# Side-chain replacements in a minibinder against a phage P1-related protein

The target is a bacterial phage P1-related protein, possibly a single domain of it: MSDDQQPDWLPELVTLEDFGGNWQDFFETVYQYFEQDFVNDKPVFRGKRLGLKRHPEYDGKSATFWHMISEGSVEDERTPDMRRCERIRWPKPIIEHDADPAIKVWAEKRGSNKRIHIWFEQEGYLVVLDDRRDFILPWTAFYIERSHQRRKYDKRYERNKGIEI

The starting design is a 76-residue minibinder: MIGEIRRARLTFPDGEEREVTIAVAALRRRGRRLVPVFVILDDDVHAEMLAKDLTTARVRRRGDDEPVRVRFEILR

The two are predicted to dock like this:
């Protein structure tokens, strides 16, 4: 079987073409899917329902939303990334199917907290959760197109896969 | 205006110039002003950052290993 075959639980992309090129319809729909998946019916990771960091808000949308669809480390200079917008419906199913053989999961320490990485290598999609011990927050998501960059995440997985989450 | 489509020119360090399509993705409050946030719609250029003064960006072309700083110019 080809590694290109996608799991049955993975949603289709949301594309600008689906909306006839209308940015406003597209982007508002992307946001409504985020609200549906992370606000209205929050994801469950290994029996723990996730919280959500809503503040600060930008243009009426939570910071977490902007982190999910944007690259960059400087908040004021972030710009939406089309590939991440198109995959807005991927994080919740990936989080909830973390036991699927196609998914690699590991944690890395961040002070007294840890960051949980949920890696769908086949499609180059990474979901990052912030584990604060009492609760878990979705932090961000990445689309990693380059095979060389995907290998960096595989190495991080191999180094950390023995650590209990 | 949100959804407004424009063209922009990117000038890369190696001298390549590339035209891309951009949209006003949102308006962001900066002090008392609302400033546009642009998104690059092309699928072969991925932006990590667009400077607040809209004169530079950090972008990755399809095939590039790392993002690079480019000159950014909205076309008339």
């Amino acid at each position: 079987m080809s590694d290109d075959q996608q799991p049955d639980w993975l949603p289709e992309l949301v594309t600008l073409e689906d909306f006839g090129g209308n940015w406003q319809d597209f982007f508002e729909t992307v946001y409504q899917y985020f609200e549906q998946d992370f606000v209205n019916d929050k994801p469950v990771f290994r029996g723990k329902r996730l919280g959500l960091k809503r503040h600060p808000e930008y243009d009426g949308k939570s910071a977490t939303f902007w982190h999910m669809i944007s690259e960059g480390s400087v908040e004021d200079e972030r710009t939406p990334d089309m590939r991440r917008c198109e995959r807005i419906r991927w994080p919740k199913p990936i989080i909830e199917h973390d036991a699927d053989p196609a998914i690699k999961v590991w944690a890395e320490k961040r002070g007294s907290n840890k960051r949980i990485h949920i890696w769908f290598e086949q499609e180059g999609y990474l979901v990052v959760l912030d584990d604060r011990r009492d609760f878990i927050l979705p932090w961000t998501a990445f689309y990693i197109e380059r095979s060389h960059q995907r290998r960096k995440y595989d190495k991080r997985y191999e180094r950390n896969k023995g650590i209990e989450i | 205006m949100i959804g407004e489509i424009r063209r922009a020119r990117l000038t890369f360090p190696d001298g390549e110039e590339r035209e891309v399509t951009i949209a006003v993705a949102a308006l962001r409050r900066r002090g008392r002003r609302l400033v546009p946030v642009f998104v690059i719609l092309d699928d072969d250029v991925h932006a990590e950052m667009l400077a607040k003064d809209l004169t530079t960006a950090r972008v990755r072309r399809r095939g590039d290993d790392e993002p690079v700083r480019v000159r950014f110019e909205i076309l008339r």

Every structure and binding effect described here is computed, and none has been measured.

## The site

The target offers a hydrophobic patch formed by Leu16, Trp23, Pro80 and Met82. The stretch from Glu71 to Asp81 is rich in acidic residues, and Glu145, Arg146, His148 and Gln149 form a further polar region.

In the starting model, binder Ala25 in strand 2 and Val39 and Leu41 in strand 3 lie against the hydrophobic patch. Strand 4, which includes binder residues 46 to 50, runs beside the acidic stretch, while the binder loop containing residues 62 to 65 reaches toward target Arg146.

## His46Trp + Ala47Tyr

This mutant is predicted to bind far more weakly than the starting design, which is retained. Originally, binder His46 rests against target Arg83 and hydrogen-bonds to Glu145, while binder Ala47 only grazes target Glu71 and Thr79.

The mutant cannot be placed reliably on the target, so its contacts are unknown. Two large aromatic rings on neighbouring positions may crowd strand 4, but their effects cannot be separated.

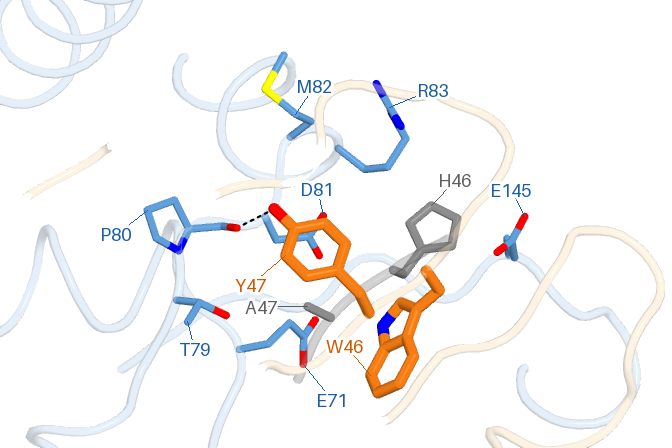
His46Trp + Ala47Tyr, with old side chains in gray, new ones in orange, and target residues including Glu71, Thr79, Arg83 and Glu145 in blue. Here and below, any dashes link polar atoms that lie close in one sampled model; only those that persist from model to model count as bonds in the text.

## Ile2Val + Met49Ser

With these replacements the binder is predicted to bind more tightly, and the mutant becomes the best design so far. Binder Val2, in a loop, touches target Gln24 as isoleucine did, and Ser49 in strand 4 keeps methionine's contact with target Glu77. Elsewhere, binder Asp65 gains a hydrogen bond to target His148, and binder Lys52 loses contact with Glu77.

A small hydroxyl side chain may suit an acidic neighbour better than a long nonpolar one. Still, the contacts explain little here, and neither replacement can take the credit alone.

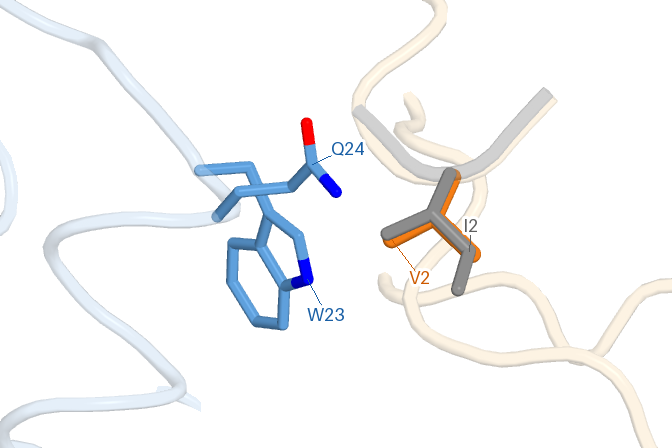
Ile2Val beside target Trp23 and Gln24.

## Asp42Arg + Glu48Ala

Predicted binding is much weaker than for the best design so far, and both replacements are dropped. Binder Asp42, in a loop, has only marginal contact with target Arg83. Binder Glu48, in strand 4, lies against target Glu71 and Gly72, bringing two negative charges close together.

No dependable bound arrangement emerges for the mutant. Removing a repulsion might be expected to help, but alanine also gives up contact surface, and Arg42 may put a positive charge near target Arg83. Either could outweigh the relief.

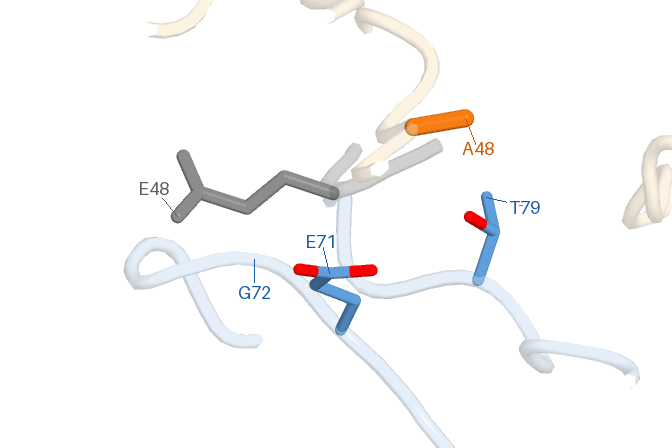
Glu48Ala with target Glu71, Gly72 and Thr79.

## Ala47Glu

This single mutant is predicted to bind far more weakly and is set aside. Binder Ala47 sits at the fringe of target Thr79 and the acidic Glu71 and Asp81. With glutamate there, the binder's position on the target becomes uncertain.

The new side chain is both larger and negative, so crowding and repulsion are both plausible. A residue that makes little contact is not necessarily free to change, because its small size may be what lets its neighbours approach.

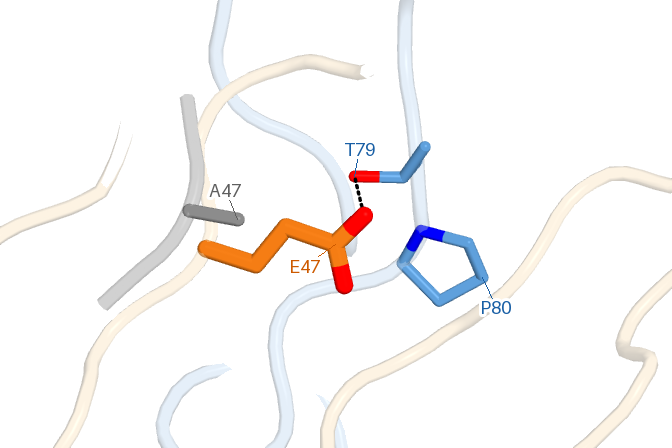
Ala47Glu near target Thr79 and Pro80.

## Arg28Trp + Val39Phe

The pair brings a large drop in predicted binding and is not kept. In the best design so far, Arg28 in strand 2 hydrogen-bonds to the backbone of target Arg78, and binder Val39 nestles among target Trp23, Pro80 and Met82.

The mutant yields no trustworthy complex. Phenylalanine is hydrophobic but may be too large for a space that valine already fills, and tryptophan cannot reproduce arginine's flexible reach to a backbone carbonyl. Either could be responsible.

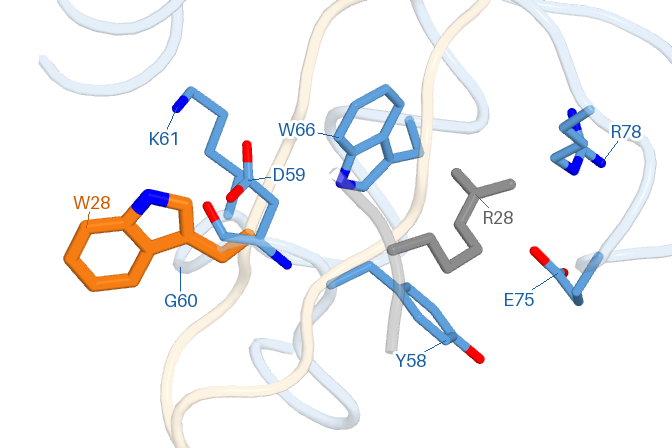
Arg28Trp, overlaid on the earlier design's pose, with target residues including Tyr58, Trp66, Glu75 and Arg78.

## Ala25Met + Arg30His

This mutant is predicted to bind much more weakly, so the best design so far stands. Both positions lie in binder strand 2. Ala25 fits against target Trp23 and Pro80 and hydrogen-bonds to Trp23 through its backbone, while Arg30 donates a hydrogen bond to the backbone of target Asp76.

The mutant's placement is too uncertain to give new contacts. Methionine could push the strand away from Trp23, and the shorter histidine might not reach Asp76, though neither idea is tested separately.

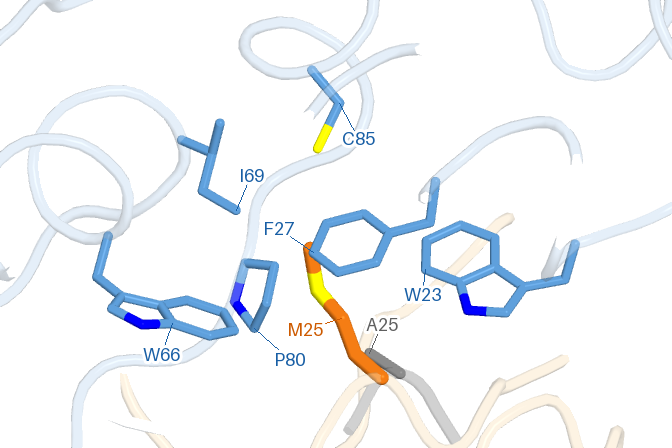
Ala25Met among target residues including Trp23, Phe27, Trp66 and Pro80.

## Glu48Phe + Leu50Ile

The resulting design is predicted to bind more tightly, and both replacements are carried forward with Val2 and Ser49. Binder Phe48 still lies against target Glu71, now without a like charge. Binder Ile50 preserves leucine's contact with target Thr79 and its backbone-to-backbone hydrogen bond with Glu77.

Nearby contacts shift too. Binder His46 trades target Arg83 for a hydrogen bond with Asp81, and binder Arg28 and Arg30 lose their hydrogen bonds to the target backbone. Phenylalanine may help by removing repulsion while keeping bulk that alanine lacks, and β-branched isoleucine generally suits a strand. The gain belongs to the pair.

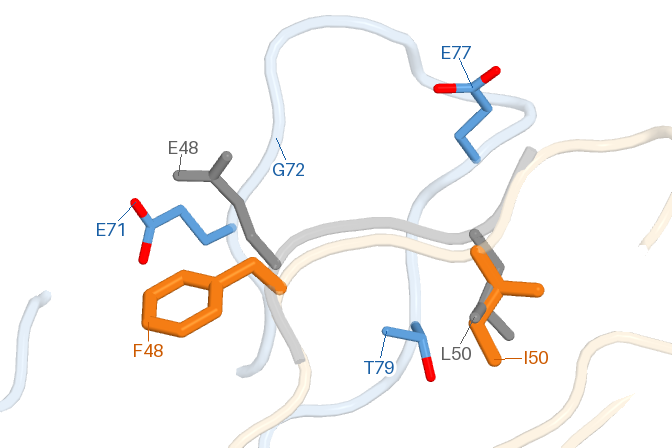
Glu48Phe + Leu50Ile alongside target Glu71, Gly72, Glu77 and Thr79.

## Leu41Ala + Asp65Gly

Far weaker binding is predicted for this mutant, and it is discarded. Binder Leu41 spans target Leu16, Trp23 and Met82. Binder Asp65 forms a salt bridge with target Arg146, touches His148 and makes a backbone hydrogen bond to Gln149.

With both side chains cut back, no reliable complex is obtained. Alanine probably leaves part of the hydrophobic patch uncovered, while glycine removes a charge and may loosen its loop.

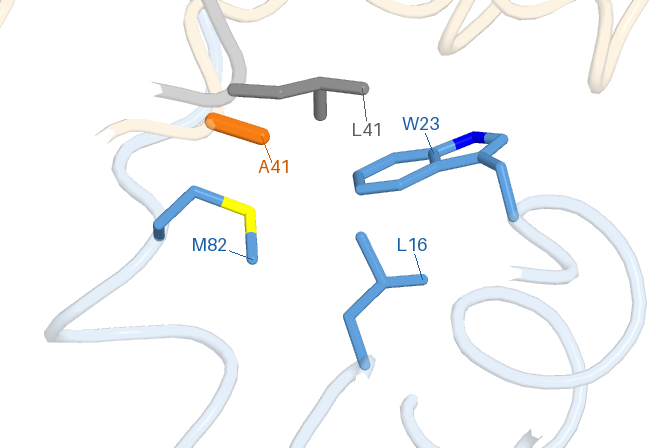
Leu41Ala facing target Leu16, Trp23 and Met82.

## His46Arg

The arginine mutant is predicted to bind more tightly and takes over as the best design so far. Binder His46 touches and hydrogen-bonds to target Asp81. Arg46 forms salt bridges with target Glu71, Asp81 and Glu145, lies along Arg83 and hydrogen-bonds to the backbone of Tyr143.

Because it comes alone, this replacement can be credited with the gain. Arginine's length and positive guanidinium group appear to let it link acidic residues from separate parts of the target chain, outweighing the nearby positive charge of target Arg84.

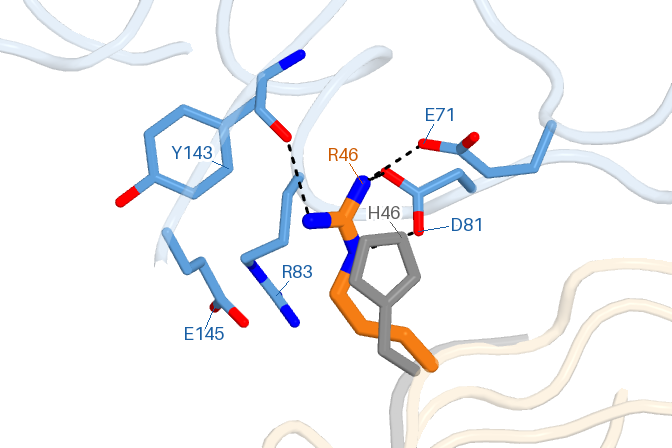
His46Arg with target Glu71, Asp81, Arg83, Tyr143 and Glu145.

## Phe38Leu + Leu41Asn

This strand 3 mutant is predicted to bind more weakly and is not retained. Binder residue 38 keeps its backbone hydrogen bond to target Thr79. Binder Asn41, however, touches only target Met82, giving up leucine's contacts with Leu16 and Trp23. Binder Ala25 also loses its hydrogen bond to Trp23 and its contact with Pro80.

A polar amide on a hydrophobic patch is the likelier cause. That agrees with the mutant containing Leu41Ala, although each carries a second replacement.

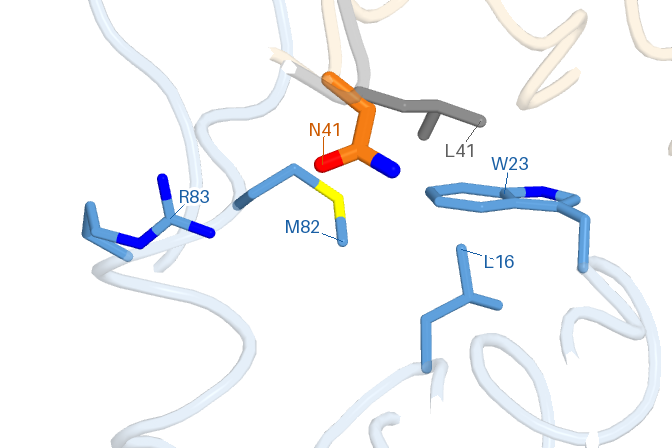
Leu41Asn beside target Leu16, Trp23, Met82 and Arg83.

## Gly63Glu

Predicted binding is essentially unchanged, and glycine stays. Binder Gly63 makes a backbone hydrogen bond to target Arg146, whereas Glu63 has no lasting contact with the target. Binder Asp65 loses its salt bridge to Arg146, while binder Arg28 gains a hydrogen bond to the backbone of target Arg78.

The gains and losses may cancel, or these loop contacts may contribute little. Placing an acid near an arginine does not guarantee a salt bridge.

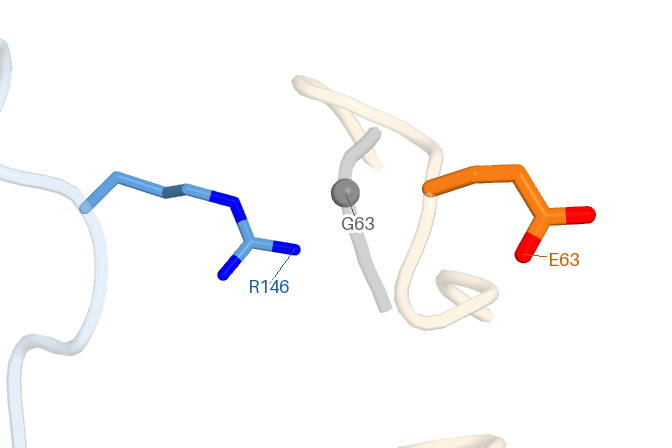
Gly63Glu near target Arg146.

## Ile50Asp

With aspartate here, the binder is predicted to bind far more weakly, so isoleucine remains. The backbone hydrogen bond between binder residue 50 and target Glu77 survives, but the residue now lies against Glu77 instead of Thr79. Binder Arg28 also exchanges a hydrogen bond to the backbone of target Glu75 for one to that of Arg78.

The likely costs are lost nonpolar contact, a carboxylate beside an acidic stretch, and aspartate's low preference for strands. Keeping a backbone bond does not make the side chain irrelevant.

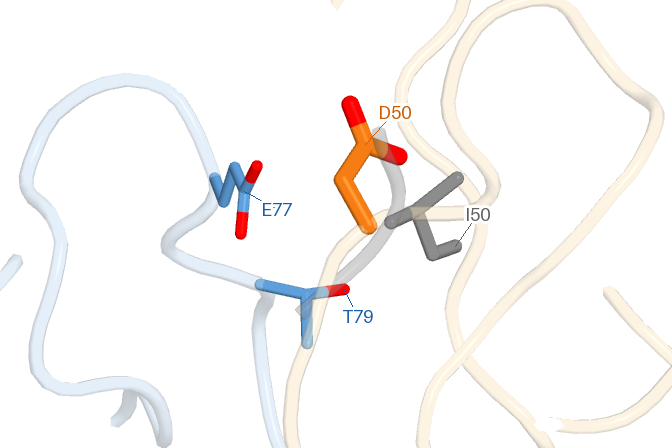
Ile50Asp against target Glu77 and Thr79.

## Phe38Tyr

This mutant is predicted to bind more tightly, and Tyr38 joins the best design so far. Like phenylalanine, it hydrogen-bonds to target Thr79 through its backbone, and the added hydroxyl has no target partner. Farther away, binder Glu66 gains a hydrogen bond to target Gln149, and binder Gly63 loses its bond to Arg146. These contacts do not readily explain the improvement.

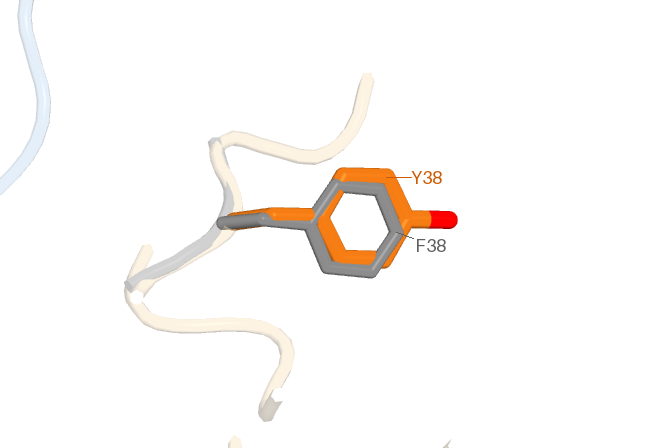
Phe38Tyr, with no target residue close enough to be drawn.

## Arg46Ser

Serine weakens the predicted binding, and arginine is kept. In the best design so far, Arg46 makes salt bridges with target Asp81 and Glu145, contacts Arg83 and Tyr143, and hydrogen-bonds to the Tyr143 backbone. Ser46 scarcely reaches Asp81 and Arg83.

Binder Arg62 picks up a salt bridge with target Glu145, and binder Asp42 a backbone hydrogen bond to Arg83, but these apparently do not compensate. The result supports the view that position 46 benefits from reach and positive charge.

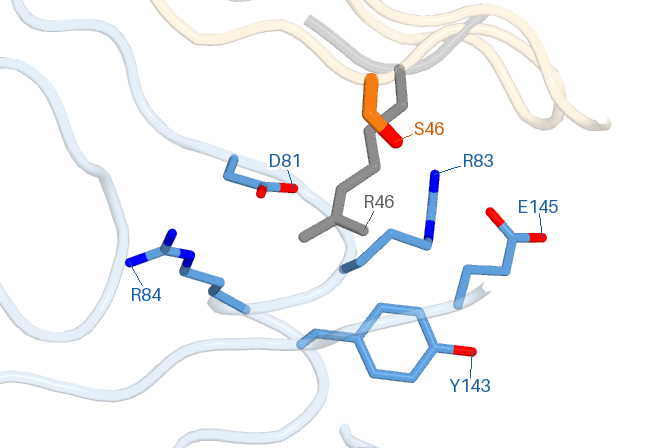
Arg46Ser with target Asp81, Arg83, Arg84, Tyr143 and Glu145.

## Ala47Arg + Ile50Arg

This double mutant is predicted to bind much more weakly, and neither replacement is adopted. Binder Arg47 merely brushes target Glu71, where alanine brushed Thr79 and Asp81. Binder Arg50 loses both the contact with Thr79 and the backbone bond to Glu77. The backbone hydrogen bonds from binder Ala25 to target Trp23 and from binder Tyr38 to Thr79 also disappear, although binder Arg30 gains a salt bridge with Glu77.

Losses across several strands suggest that the binder has shifted. Complementary charge seems to help only where the side chain also fits.

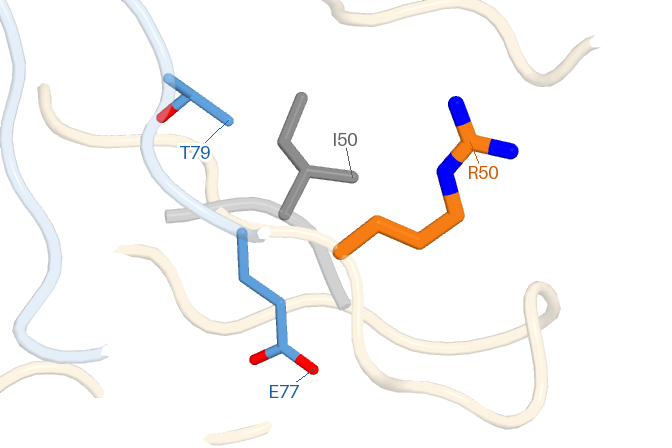
Ile50Arg near target Glu77 and Thr79.

## The resulting design

The overall best design carries Ile2Val + Phe38Tyr + His46Arg + Glu48Phe + Met49Ser + Leu50Ile. It is predicted to bind far more tightly than the starting design, and its interface is modelled with confidence.

Its sequence is: MVGEIRRARLTFPDGEEREVTIAVAALRRRGRRLVPVYVILDDDVRAFSIAKDLTTARVRRRGDDEPVRVRFEILR

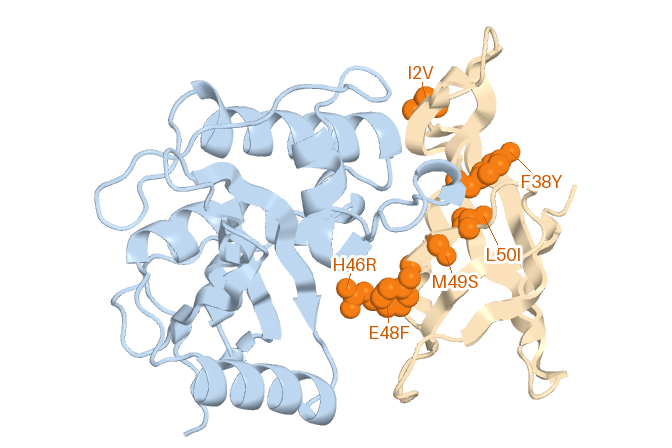
The whole final complex, with the target in pale blue, the binder in pale orange and the side chains that differ from the start as orange spheres.

## What this target wants from a binder

On the hydrophobic patch around target Trp23, the predictions favor nonpolar side chains of matched size: binder Ala25, Val39 and Leu41. Mutants that enlarge the first two, or make the third small or polar, all fare worse, though each includes another replacement.

Along the acidic stretch, they favor arginine at binder position 46, reaching target Asp81 and Glu145, and an aliphatic residue such as isoleucine at 50, lying against target Thr79 while its backbone pairs with Glu77. Position 47 is best left as alanine. Phe48 is favored together with Ile50, Ser49 together with Val2, and Tyr38 on its own for reasons that remain unclear.

The predictions argue against larger side chains at binder position 47, charge at 50 and a short side chain at 46, and they show no benefit from glutamate at 63. Overall, they favor keeping the backbone hydrogen bonds at binder positions 25, 38 and 50, and adding charge only where it has room to reach a partner.